Substitutions in a minibinder against a ribonuclease P protein

The target is the ribonuclease P protein component from Proteinivorax: MANFLPLKKDSEFRHIYKVGFSKATKHLVVYCIKNDDNNRLPRIGFVASKKIGNAVVRNRYRRLMKEALKTVNEFSGYDLIVLARPRIVKADFKTICKDVNFLLKRQNIFR

The starting binder, 94 residues long: MPKSIDDYSEEELKKLVKEKMKEVVKIMKEEGYSESLIKKLLKYLKKQLKKAKNYREKYILLQLFFVKAIQEPASDDKEDEFIKAFNKLVKLSQ

The site includes the target's helical stretch from R14 to V19, strand residues such as F21, Y31 and I33, and the basic side chains K51 and R85. The binder meets it with its N-terminal loop and helices 1, 3 and 4. All structures and changes in binding here come from prediction, not measurement. Each design is made from and compared with the parent, the best design so far. Substituted residues always belong to the binder, and their contact partners to the target.

Design 1. Binder K3 pairs backbones with target K34 and forms a salt bridge with D36, while S4 rests on V19 and I33. What does K3->Y + S4->Y do?

Prediction: The pair is computed to be unfavorable. Y3 lies against target H15 and Y4 against F21, and binder Y59 also reaches F21. These contacts apparently do not repay the lost backbone pairing and salt bridge.

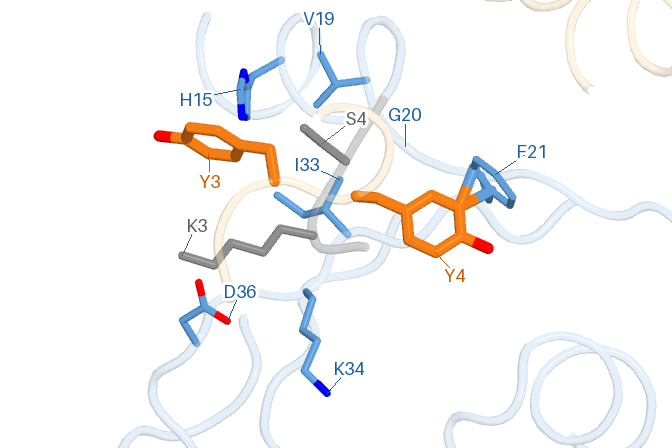
K3->Y + S4->Y near target V19, F21, K34 and D36, with old side chains gray, new ones orange and target residues blue. Dashes in these pictures mark polar contacts in a single prediction; only those that persist from model to model count as bonds in the text.

Design 2. F66, in helix 3, only grazes target S22, V29 and Y31. How does F66->Y fare?

Prediction: It is expected to help, and this design becomes the parent. Y66 settles against target Y31, although binder Y59 loses its hydrogen bond to the G20 backbone. Closer aromatic packing may explain the gain; the added hydroxyl has no evident partner.

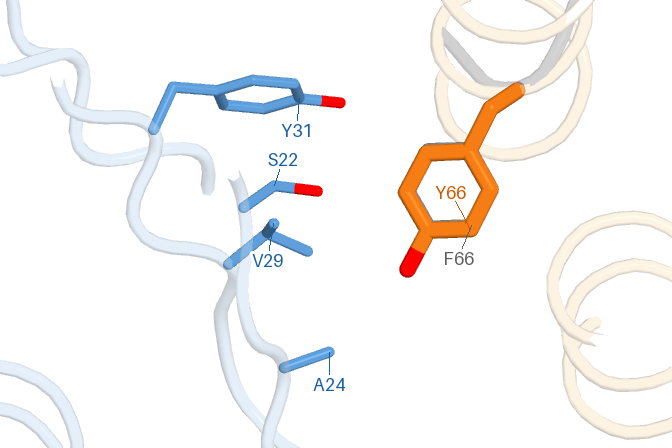
F66->Y with target S22, A24, V29 and Y31.

Design 3. M1 lies on target Y78. E31, in helix 1, forms salt bridges with K51 and R85 and touches P86. What follows from M1->I + E31->N?

Prediction: Binding is expected to suffer. I1 merely brushes target N108, and N31 hardly reaches the glutamate's partners. A shorter, neutral side chain probably suits this basic patch poorly, though the loss at Y78 may contribute.

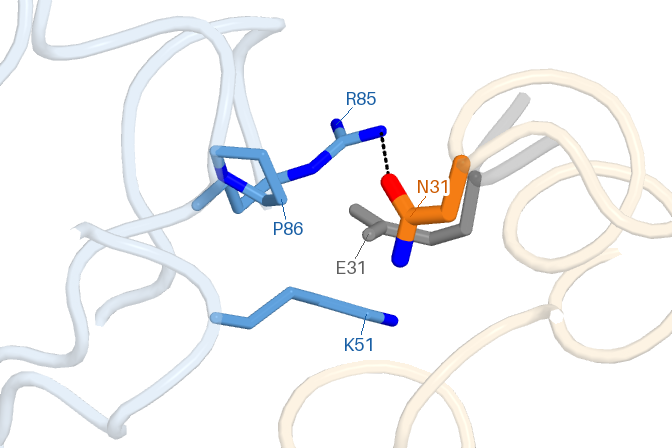
E31->N with target K51, R85 and P86.

Design 4. With S4 on target V19 and I33, and E31 paired with K51 and R85, what is the effect of S4->A + E31->F?

Prediction: This is computed to be strongly unfavorable. F31 leans on target R85 but cannot form salt bridges. A4 has no lasting contact, and binder M1 and K3 let go of Y78 and K34. Separate parts of the interface weaken, so neither substitution can be blamed alone.

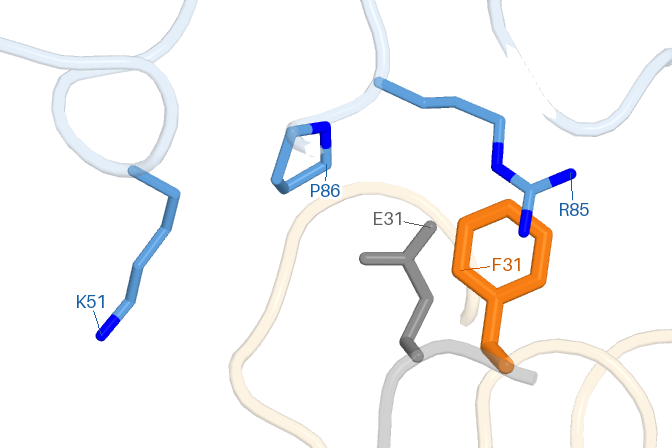
E31->F with target K51, R85 and P86.

Design 5. S93, in helix 4, has a backbone hydrogen bond to target K18. What happens with S93->G?

Prediction: It is expected to hurt. G93 only skims target R14, and the bond to K18 is absent. Glycine's flexibility may make this end of the helix less well ordered.

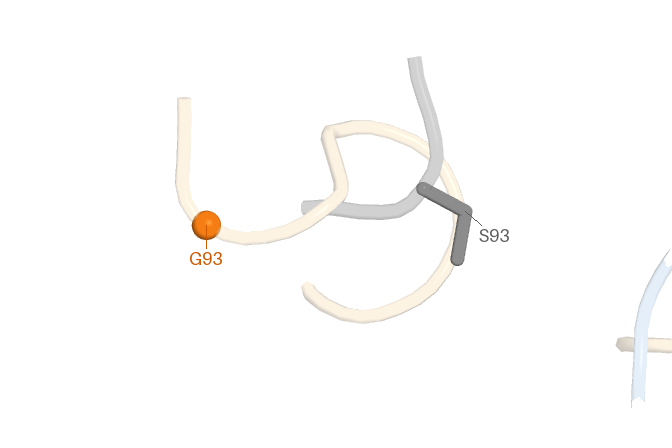
S93->G, with the old binder laid onto the new pose and no target residue near enough to draw.

Design 6. E30, in helix 1, forms a salt bridge with target R85. What does E30->R do?

Prediction: The substitution is computed to be strongly unfavorable. R30 puts a positive charge beside R85, probably turning attraction into repulsion. As the only change, it is good evidence that charge matters here.

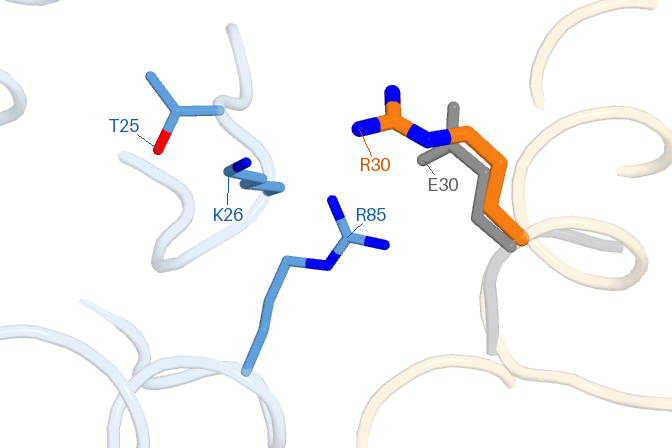
E30->R with target T25, K26 and R85.

Design 7. L89, in helix 4, rests against target R14. How does L89->M compare?

Prediction: Computed binding is about the same, and the parent stays. M89 lies against target Y17 instead, apparently trading one nonpolar contact for another of similar worth.

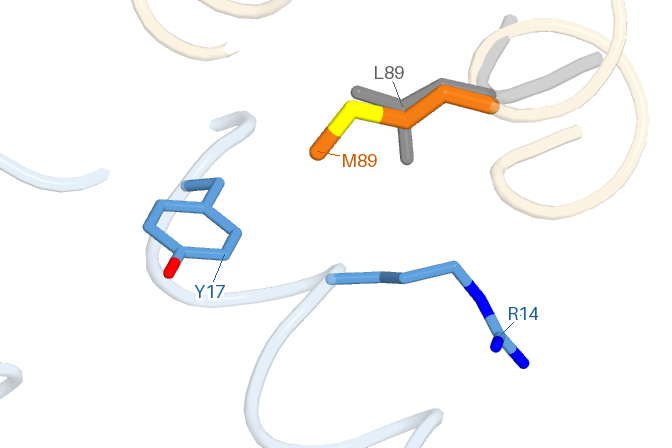
L89->M with target R14 and Y17.

Design 8. I5 pairs backbones with target V19 and sits against V19 and F21. Q63, in helix 3, hydrogen bonds to the backbone of Y17 and G20. What comes of I5->F + Q63->L?

Prediction: The pair is expected to hurt badly. No reliable bound arrangement emerges, so new contacts cannot be described. Leucine cannot make glutamine's side-chain hydrogen bonds, and phenylalanine may crowd the loop, but either explanation is tentative.

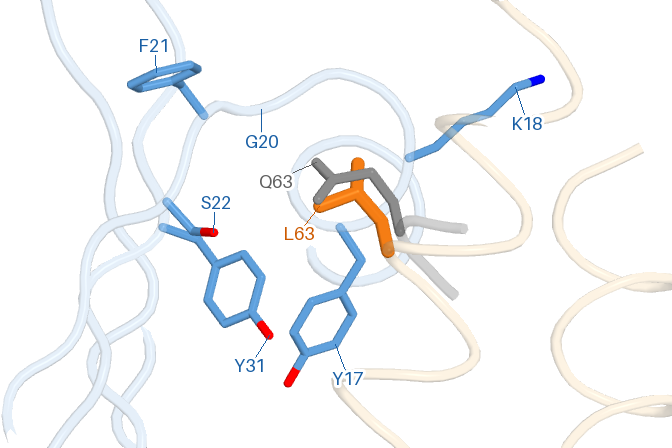
Q63->L with target Y17, K18, G20, F21, S22 and Y31.

Design 9. The parent still has L89 against target R14. What about L89->I?

Prediction: The effect is computed to be roughly neutral, and the substitution is not kept. I89 maintains the R14 contact. Together with methionine, this suggests that the exact shape of a medium-sized hydrophobic side chain matters little here.

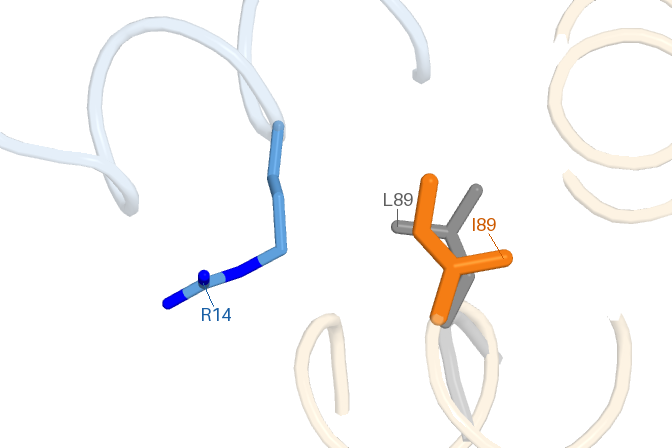
L89->I with target R14.

Design 10. E31 pairs with target K51 and R85 and touches P86, while binder Y33 just brushes K51. What does E31->L + Y33->R do?

Prediction: A large loss of binding is expected. L31 keeps only the P86 contact, and R33 finds no steady partner. Binder A69, I70 and E72 all lose their backbone hydrogen bonds to target K51. Removing an acid while adding a base plausibly makes this region unwelcoming to that lysine.

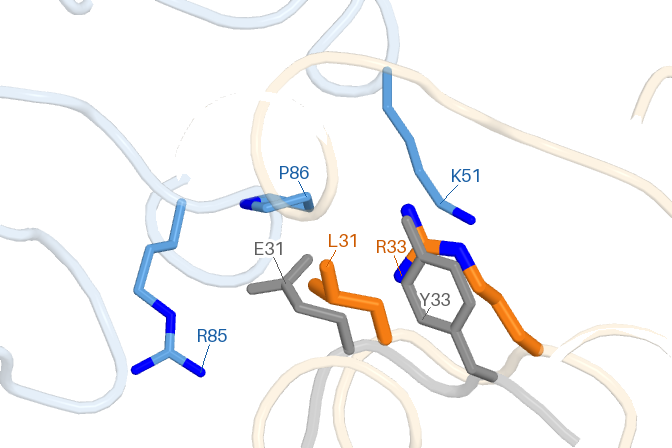
E31->L + Y33->R with target K51, R85 and P86.

Design 11. Given E30's salt bridge with target R85 and Y33's slight contact with K51, how does E30->Q + Y33->I fare?

Prediction: It is computed to be unfavorable. Q30 still hydrogen bonds to R85, while the binder's new I33 has no lasting contact. Binder I70 gains a backbone bond to S49 and E72 a salt bridge with K50, but Q71 comes off S49. A milder loss than with R30 fits removing a charge rather than reversing it, though position 33 clouds the comparison.

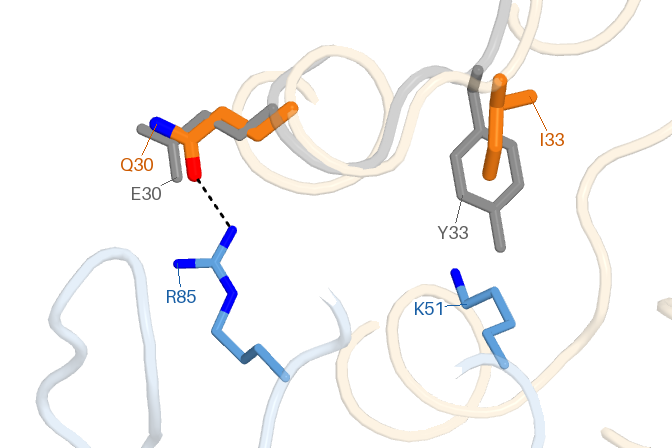
E30->Q + Y33->I with target K51 and R85.

Design 12. A69, in helix 3, accepts a hydrogen bond from target K51 through its backbone. What is the effect of A69->W?

Prediction: It is expected to hurt. W69 makes no steady contact. Target K51 loses its links to binder E31 and I70, and M1 leaves Y78. Binder Y33 and Y59 gain hydrogen bonds to K51 and G20, but R56 comes near the like-charged K18. The bulky ring may disturb how the neighboring residues sit.

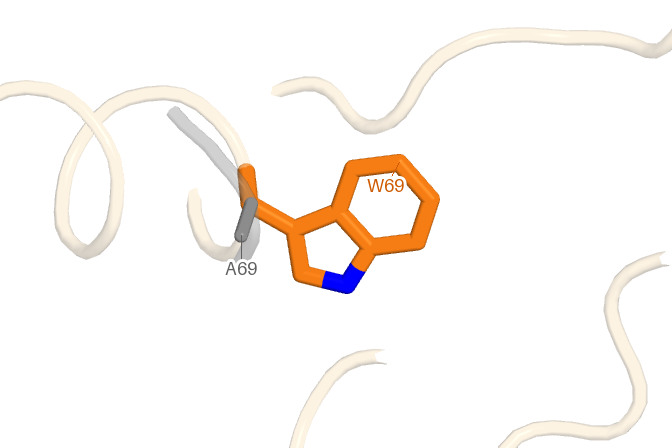
A69->W, with no target residue near enough to draw.

Design 13. Starting again from A69 and its backbone bond to target K51, what does A69->K do?

Prediction: This one is computed to be strongly unfavorable. K69 finds no partner. Binder Y59 regains its bond to G20, but Q71 comes off S49, and E72 and L92 lose backbone bonds to K51 and R14. Both replacements suggest that a small side chain fits best, and positive charge near K51 may add to the cost.

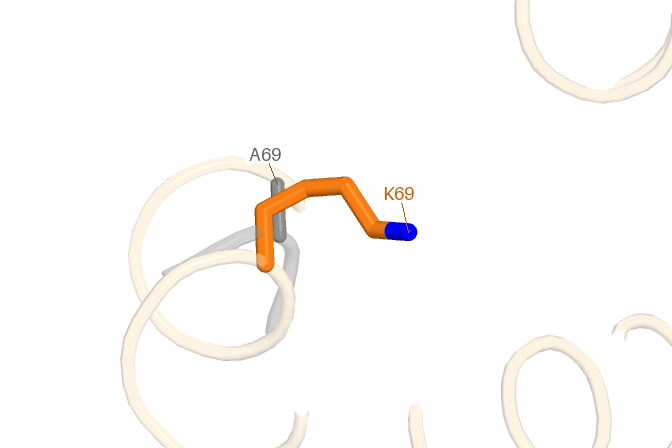
A69->K, with no target residue near enough to draw.

Design 14. P73, in the loop after helix 3, lightly touches target K51, and the S93 backbone bonds to K18. What follows from P73->R + S93->R?

Prediction: The pair is expected to hurt greatly. R73 only grazes target K50 and K51, and R93 sits close to R14. New bonds from binder I70 to S49, and from Q71 and E72 to K50, do not compensate. Repulsion from the basic surface is a likely cause.

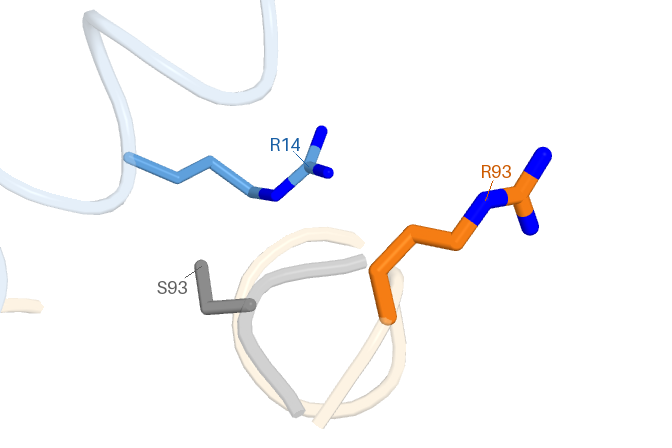
S93->R with target R14, the old binder laid onto the new pose.

Design 15. K3 pairs backbones with target K34 and forms a salt bridge with D36, while the E72 backbone bonds to K51. How does K3->Q + E72->K compare?

Prediction: It is computed to be unfavorable. Both backbone interactions survive, but Q3 lacks the salt bridge and K72 brings positive charge toward target K51. Electrostatics at either position could explain the loss.

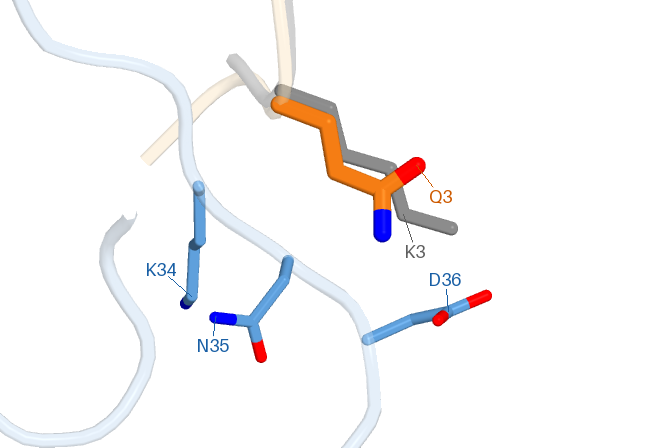
K3->Q with target K34, N35 and D36.

Design 16. S4 rests on target V19 and I33, and S93 has its backbone bond to K18. What happens with S4->Q + S93->G?

Prediction: Binding is expected to suffer badly. Q4 shifts onto target K34, and binder K3 loses its hold on both K34 and D36. G93 retains the K18 bond this time, so glycine does not always break it. The loss exceeds that from S93->G alone, suggesting that glutamine unsettles the N-terminal loop.

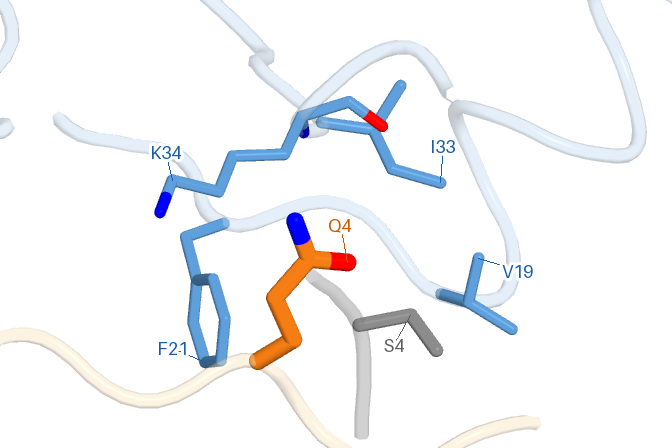
S4->Q with target V19, F21, I33 and K34.

Design 17. With K3 against target K34 and D36, and S4 against V19 and I33, what does K3->I + S4->M do?

Prediction: The pair is expected to hurt. M4 keeps contact with target I33, but I3 only brushes F21, and binder P2 loses its contact with that ring. As with the tyrosines, greater hydrophobicity seems a poor exchange for the backbone pairing and salt bridge.

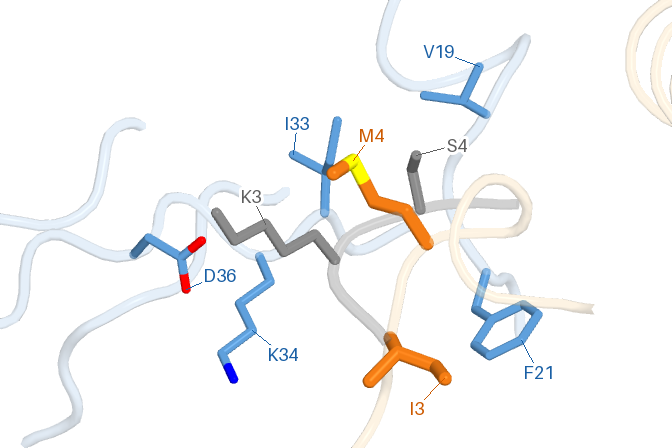
K3->I + S4->M with target V19, F21, I33, K34 and D36.

Design 18. R56, in helix 3, scarcely touches target V19, and L89 lies on R14. What is the effect of R56->N + L89->N?

Prediction: It is computed to be unfavorable. Neither asparagine makes a lasting contact. Binder P2 leaves F21, and Q63 and L92 lose hydrogen bonds to Y17 and R14. Since methionine and isoleucine are tolerated at 89, lost nonpolar packing is a plausible cause, though position 56 may share the blame.

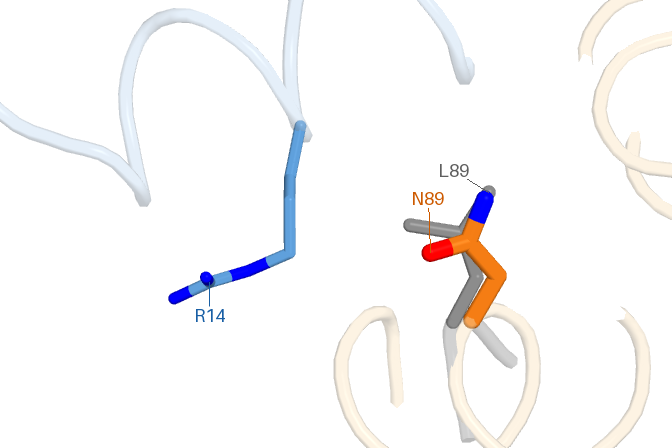
L89->N with target R14.

Design 19. L16, in helix 1, has no steady contact with the target. Q71, at the end of helix 3, rests on target S49 and bonds to it through its backbone. How does L16->K + Q71->L fare?

Prediction: The pair is computed to be favorable and is kept. K16 likewise makes no lasting contact, while L71 sits against target L83 and pairs backbones with K50. Binder I70 gains a backbone bond to S49, and E72 now touches K50. Target K51 trades its salt bridge with E31 and its bonds to A69 and I70 for a backbone hydrogen bond with E31. Leucine's nonpolar packing and the new backbone pairing probably account for the gain, although Q71->L is never tried alone.

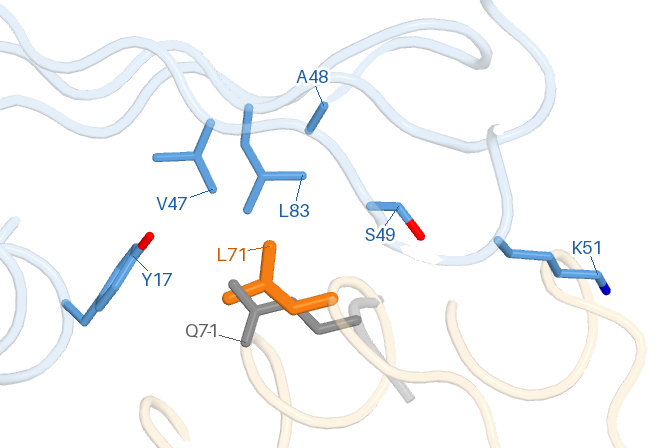
Q71->L with target Y17, V47, A48, S49, K51 and L83.

Design 19 is the best overall, carrying F66->Y, L16->K and Q71->L. It is predicted to bind better than the start, with a confidently modelled interface, although Y66 is no longer among its clear contacts.

Its sequence is: MPKSIDDYSEEELKKKVKEKMKEVVKIMKEEGYSESLIKKLLKYLKKQLKKAKNYREKYILLQLFYVKAILEPASDDKEDEFIKAFNKLVKLSQ

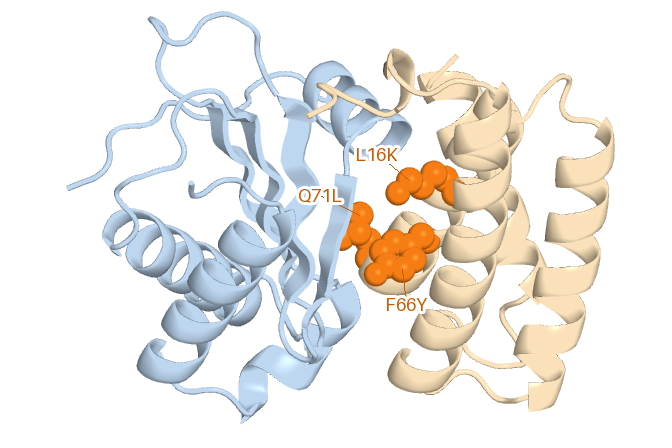
The final complex, with the target pale blue, the binder pale orange and side chains that differ from the start as orange spheres.

The predictions favor acidic residues at binder positions 30 and 31, facing target R85, and at 72, beside K50. They favor keeping the N-terminal loop intact, with K3 at target K34 and D36, a small serine at 4, and I5 against V19 and F21. In helix 3, the preferred set is Q63 for hydrogen bonds to the target backbone, tyrosine at 66, a small alanine at 69, and leucine at 71 beside I70 on target L83. In helix 4, position 89 accepts leucine, isoleucine or methionine, and serine is preferred at 93. Many of these preferences rest on paired substitutions and are less certain for it.

The predictions argue against new positive charge near target R14, K51 or R85, against large side chains at binder positions 4 and 69, and against glycine at 93. Hydrophobic substitutions look most promising where they meet a nonpolar surface such as target L83, and least where they displace the salt bridges at R85 or D36.